Side-chain changes in a minibinder against a sponge death domain-containing protein

The target was a death domain-containing protein from Amphimedon queenslandica.

Target sequence: IKDLDIVIKELITNQHLPSAVWQRLGLQLGLYYEPRLVDIDEKHRGDPVKCFYECMSAWLKGEDKVREKGDPSWSSLATALDAIEEKSIASYIRDKYPHS

Starting binder sequence: SNRERRRRKRMRKIMDRLALKISKKAVELDKAGEKSDSEKVKKLAKEGLKLDAEAMRLLREMYRTKNYDDIPRVRELRKEIEKILKEVKAQ

Backbone model:
Amino acid sequence: IKDLDIVIKELITNQHLPSAVWQRLGLQLGLYYEPRLVDIDEKHRGDPVKCFYECMSAWLKGEDKVREKGDPSWSSLATALDAIEEKSIASYIRDKYPHS
Amino acid sequence: SNRERRRRKRMRKIMDRLALKISKKAVELDKAGEKSDSEKVKKLAKEGLKLDAEAMRLLREMYRTKNYDDIPRVRELRKEIEKILKEVKAQ
Repeated sequence: IKDLDIVIKELITNQHLPSAVWQRLGLQLGLYYEPRLVDIDEKHRGDPVKCFYECMSAWLKGEDKVREKGDPSWSSLATALDAIEEKSIASYIRDKYPHS
Repeated sequence: SNRERRRRKRMRKIMDRLALKISKKAVELDKAGEKSDSEKVKKLAKEGLKLDAEAMRLLREMYRTKNYDDIPRVRELRKEIEKILKEVKAQ
């Protein structure tokens, strides 16, 4: 999983995940609330899609504590989605990307 | 039509704003529940996060179907979440 555009397409375009959940999702993926998620929010205030993009980009780069939770993968994304109660999207991801 | 396209843009803006407000409160509840040793706070946080999940489900369905009838219900969920957060902070 290295293509940010594919991740965004799956979550927002195909599955209609509200982009506003990006901070909760980022926390579950291992990103720091301060300074990272706060800085992203301040930088792109009023544009949650850009916040979501930058959040996912930091995750794919393995920033903060991401690698302590496991390398970025479709599986680790699905686990984080479960943790924020997006179980149907998590199931969709696991079904489509079963060993990635 | 241009009128329907403008209406959909307006409704999406309303939903995005609701989603942002609710999501910020959900972050506060999540952090409060993790930090606290109080069973009352943990229970309140879990209750609030269940309401957040329902709000996000309704928003997702409205984004998918373009049927906006559930906006008032999401507004009610926001108010309930705000009440819970106030109770958490009062502990």

All structures and outcomes here came from computational prediction, not from laboratory measurement.

1. The first variant combined S23G, A53L and L59F in the binder. S23 had hydrogen-bonded to the backbone of target A20, A53 had packed against target E85, and L59 had grazed target P18. Computed binding fell sharply, and no reliable complex was predicted. Glycine removes the hydroxyl and loosens helices, while leucine may have crowded E85, but the effects could not be separated.

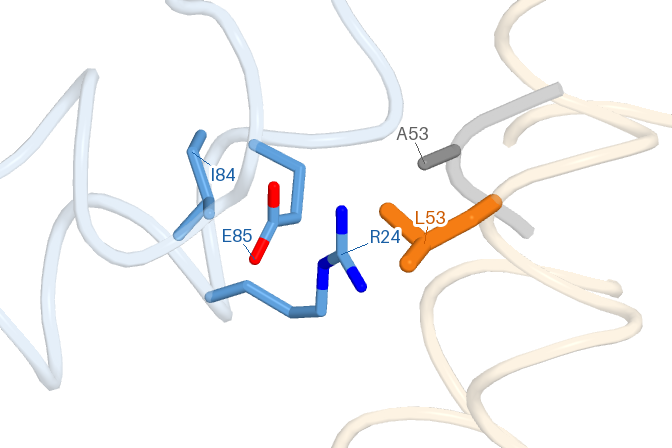
A53L near target R24, I84 and E85, with the old side chain in gray, the new one in orange and target residues in blue. The close-ups each come from a single predicted structure, whose polar contacts are dashed; the text goes by what most predictions agree on, which may be fewer bonds.

2. D30L, Y63F and R64Y were applied to the starting design. D30 had formed a salt bridge with target R24, Y63 had rested on target H16 and P18, and R64 on H16. The variant greatly underperformed in silico. Its placement was uncertain, and the loss of either charged side chain could have contributed.

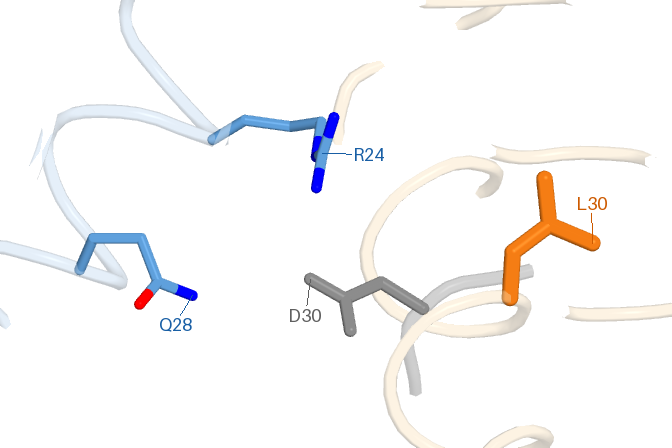
D30L near target R24 and Q28, with the variant overlaid on the earlier design's pose.

3. L20T altered a leucine in the binder's first helix that had packed against target A20 and P48. The predicted effect was strongly positive, and this became the best design so far. Threonine only brushed those residues, while binder D16 gained contact with P48. The smaller side chain may have let the helix settle more comfortably against the target.

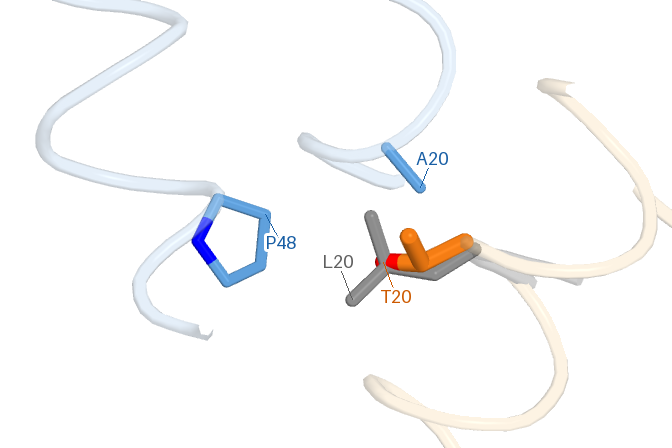
L20T beside target A20 and P48.

4. K31L replaced a first-helix lysine that had lightly touched target Y33. Computed binding went up, and the change was kept. Leucine packed against target L27 and Y33, and binder L49 reached target R24, although binder D16 lost its contact with P48. A nonpolar side chain probably suited this leucine and aromatic patch better than a charged one.

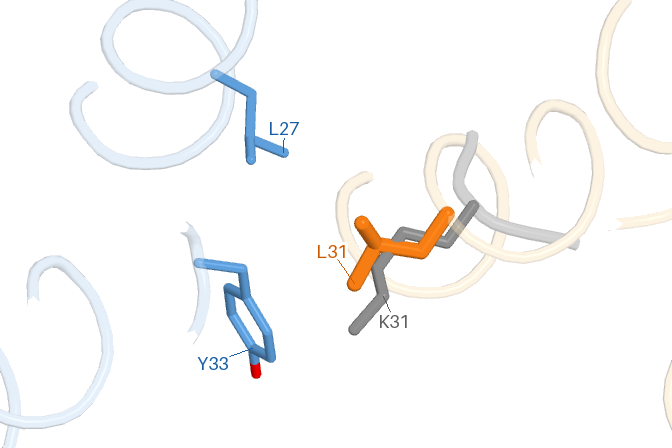
K31L beside target L27 and Y33.

5. R64A shortened a second-helix arginine that had lain against target H16. This variant performed far below the best design so far in silico, and the change was dropped. No dependable binding geometry emerged. The single change suggested that arginine mattered here, perhaps because its long chain and flat guanidinium group can cover a histidine ring.

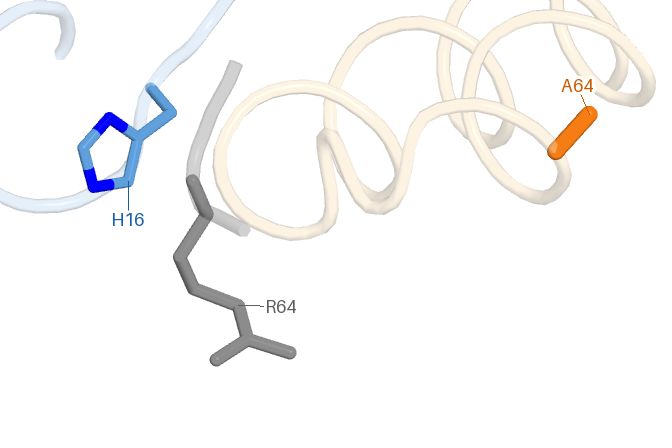
R64A near target H16, with the variant overlaid on the earlier design's pose.

6. D52E, M56N and K66H were made together. In the second helix, D52 had formed a salt bridge with target R24, and M56 had packed against target P18 and V21; K66, in a loop, had no stable target contact. The predicted effect was positive, and all three were carried forward. E52 kept the salt bridge and added packing on R24, N56 retained P18, and binder L59 now packed against P18 too. H66 stayed clear of the target. Glutamate's extra reach may have helped, though no change was tested alone.

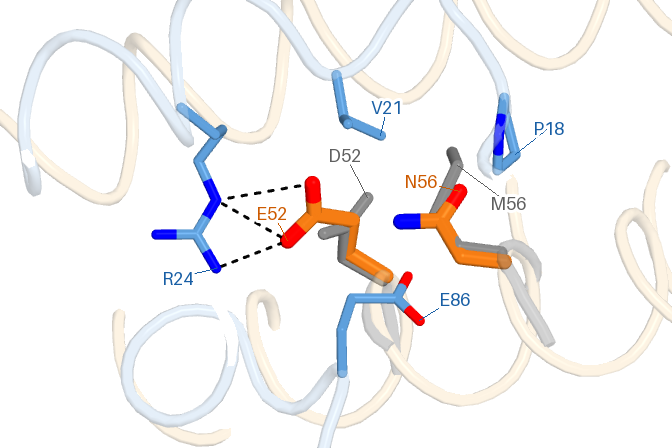
M56N and D52E among target P18, V21, R24 and E86.

7. N56S changed the new asparagine, which had rested against target P18. Computed binding dropped steeply, so asparagine stayed. Serine hydrogen-bonded to target E86 but no longer packed on P18. Covering the proline, as both methionine and asparagine had done, apparently mattered more than the added hydrogen bond.

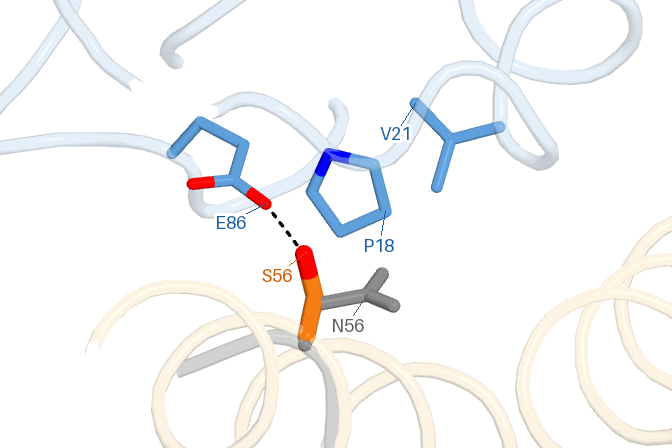
N56S near target P18, V21 and E86.

8. I71V trimmed a third-helix residue that had no lasting contact with the target. The predicted effect was neutral, and isoleucine was retained. Valine also stayed out of the interface, which probably explained why this conservative change made little difference.

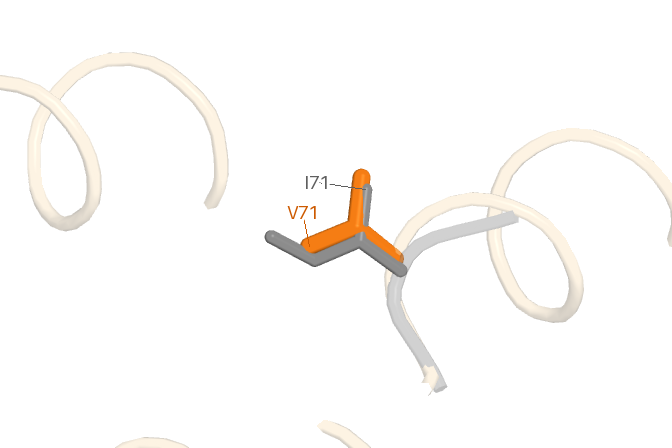
I71V, with no target residue close enough to be drawn.

9. The next variant combined R12K, D30K and L59F. R12 had made no persistent target contact, D30 had paired with target R24, and L59 had packed against target P18. It outperformed the best design so far in silico and replaced it. K12 grazed target V49, F59 stayed on P18, and binder D16 regained P48, while binder S23 and L49 lost their packing on target A20 and R24, respectively. K30 exchanged a salt bridge for a like charge near R24, which did not explain the gain. The aromatic ring may have covered the proline better, but L59F was never isolated and had also appeared in variant 1.

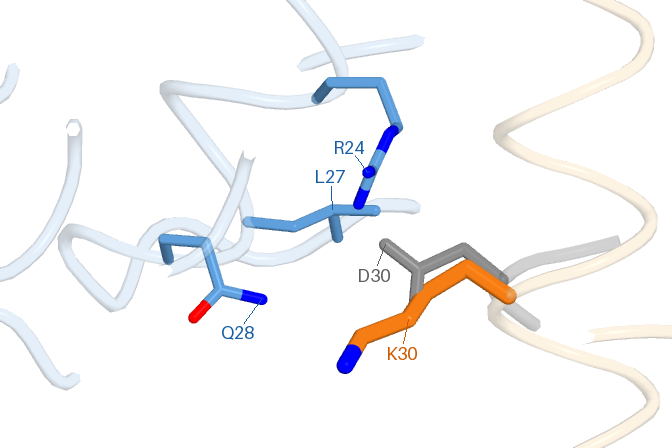
D30K near target R24, L27 and Q28.

10. D16V, A26K and L31Y changed first-helix residues that had packed against target P48, R24 and Y33, respectively. The predicted effect was strongly negative, and the changes were discarded. The binder could not be placed with confidence. Lysine at position 26 would have brought bulk and further positive charge toward target R24, one plausible cause among the three changes.

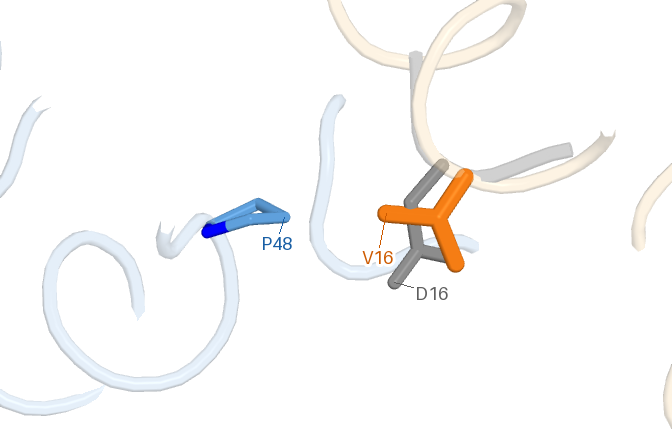
D16V near target P48, with the variant overlaid on the earlier design's pose.

11. K24R, R60Y and Y63M were introduced together. Binder K24 had formed a salt bridge with target D41, and Y63 had packed on target P18. R60 had lain against target H16, L17 and I89 while pairing with target E86. Computed binding went down by a wide margin, and no trustworthy complex was obtained. Tyrosine cannot replace the charge pairing of R60, making that change a likely but unproven contributor.

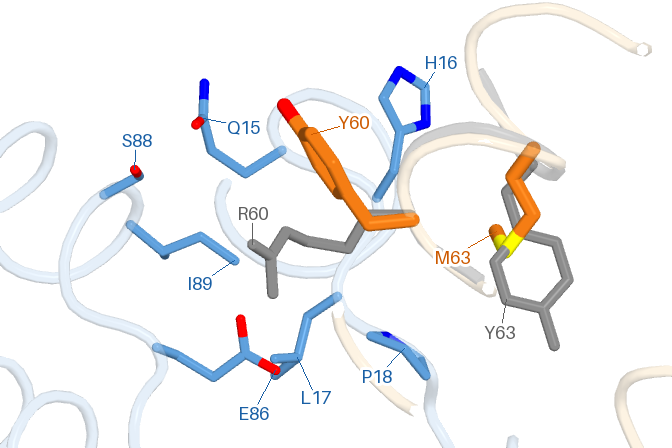
R60Y and Y63M near target H16, L17, P18, E86 and I89.

12. This variant carried K24E, K30R and Y63F. Binder K24 had paired with target D41, K30 had sat near target R24, and Y63 had rested on target P18. It underperformed in silico and was set aside. E24 made no stable contact. R30 remained near the like charge but packed on target L27 and hydrogen-bonded to target Q28, and F63 contacted target H16 and P18. Losing the salt bridge to D41 may have outweighed these additions.

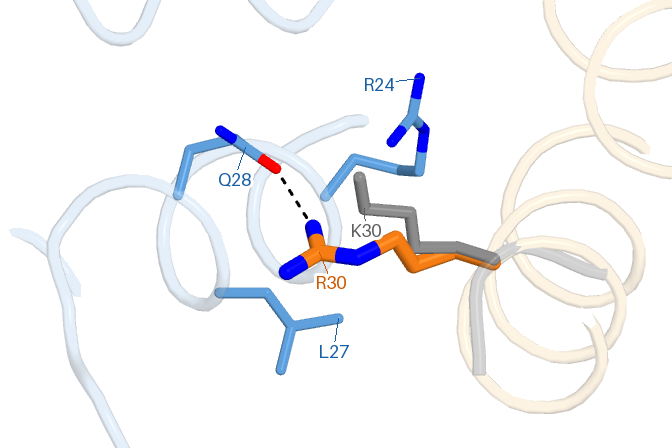
K30R near target R24, L27 and Q28.

13. T20Y, F59M and R64G came next. T20 had brushed target A20 and P48, F59 had packed on target P18, and R64 on target H16. Computed binding went down, and none was kept. Y20 only grazed target A20 and D41, M59 retained P18, and G64 hardly reached H16. Binder S23 regained packing on A20, while D16 lost P48. Bulk at position 20 or reduced cover of H16 could have been responsible. The complex nevertheless persisted without arginine at position 64, so that residue was not indispensable in every background.

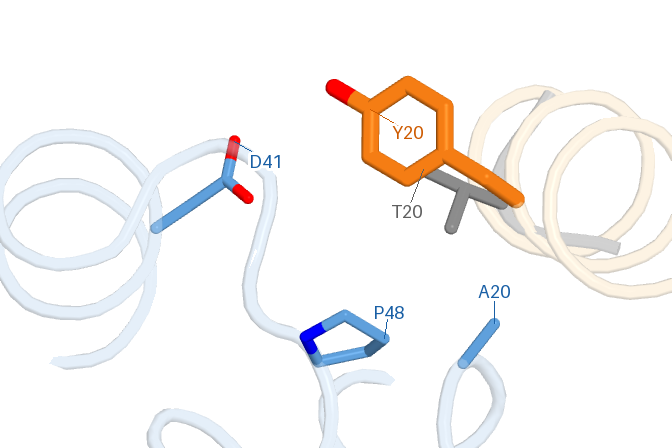
T20Y near target A20, D41 and P48.

14. T20I, L31R and R64H were combined. T20 had lightly touched target A20 and P48, L31 had packed against target Y33, and R64 against target H16. The predicted effect was negative, leaving the best design so far unchanged. I20 packed on P48, R31 retained Y33, and H64 both packed against and hydrogen-bonded to H16. Binder S23 again gained packing on A20 as D16 lost P48. Restoring a larger nonpolar residue at 20 and a positive charge at 31 may have undone part of the earlier gains.

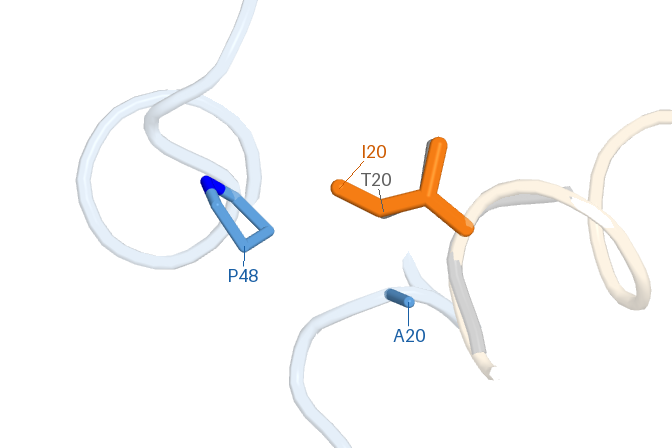
T20I beside target A20 and P48.

15. D16H, R60W and R64Q formed the next variant. D16 had contacted target P48, R60 had engaged target H16, L17, I89 and E86, and R64 had rested on H16. It fell far short of the best design so far in silico and gave no reliable binding geometry. As in variant 11, an aromatic residue at 60 removed the partner for E86, although the accompanying changes again prevented firm attribution.

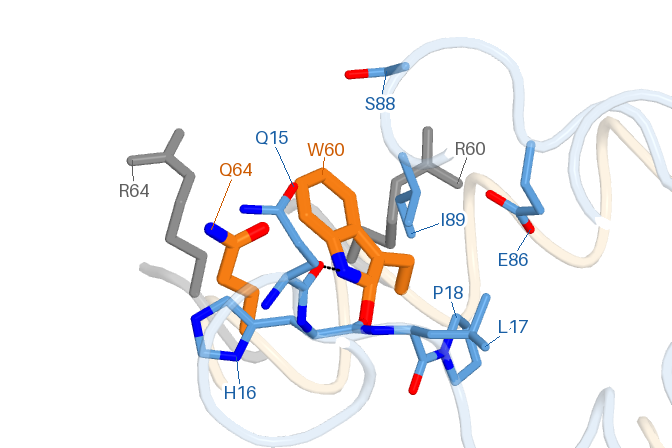
R60W and R64Q near target H16, L17, P18, E86 and I89.

16. K24W, L31R and E52Y were made together. Binder K24 and E52 had formed salt bridges with target D41 and R24, respectively, and L31 had packed against target Y33. Computed binding decreased greatly, and the binder's position became uncertain. Variant 14 had retained a complex with L31R, so replacing the charge pairs with bulky rings seemed the likelier cause.

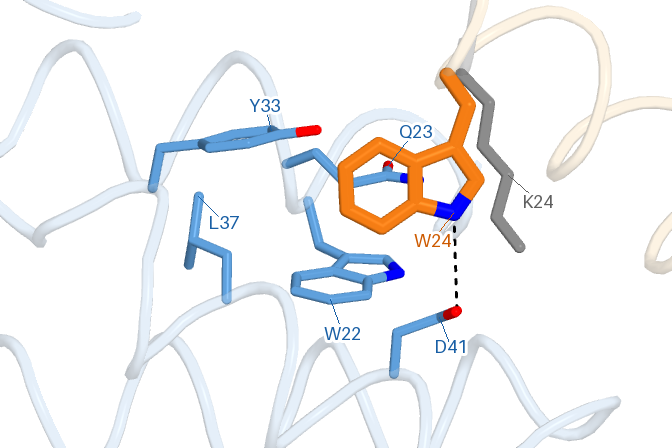
K24W near target W22, Q23, Y33, L37 and D41.

Variant 9 was the best design overall. It carried R12K, L20T, D30K, K31L, D52E, M56N, L59F and K66H, had a confidently predicted interface, and far outperformed the starting design in silico.

Final binder sequence: SNRERRRRKRMKKIMDRLATKISKKAVELKLAGEKSDSEKVKKLAKEGLKLEAEANRLFREMYRTHNYDDIPRVRELRKEIEKILKEVKAQ

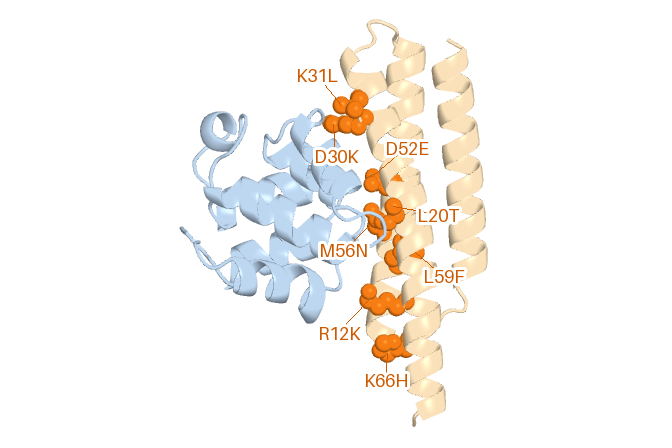
The final complex, with the target in pale blue, the binder in pale orange and side chains that differ from the start as orange spheres.

The predictions favored a binder that engaged this target with its first two helices. Single changes gave the clearest guidance: small threonine at binder position 20 near target A20 and P48, nonpolar leucine at 31 against target L27 and Y33, a side chain long enough to cover target P18 at 56, and arginine at 64 against target H16.

Combined changes gave more tentative support to complementary charges, with binder K24 facing target D41, E52 facing target R24, and R60 facing target E86. The favored design also placed aromatic F59 and Y63 on target P18, S23 at the backbone of target A20, and small alanines at 26 and 53 against target R24 and E85. Binder V27 packed among target Q23, R24, L27 and Y33 but was never varied, and position 30 did not need to be acidic. The predictions argued against bulk at 20, serine at 56, alanine at 64, and aromatic replacements for the salt-bridging residues at 24, 52 and 60.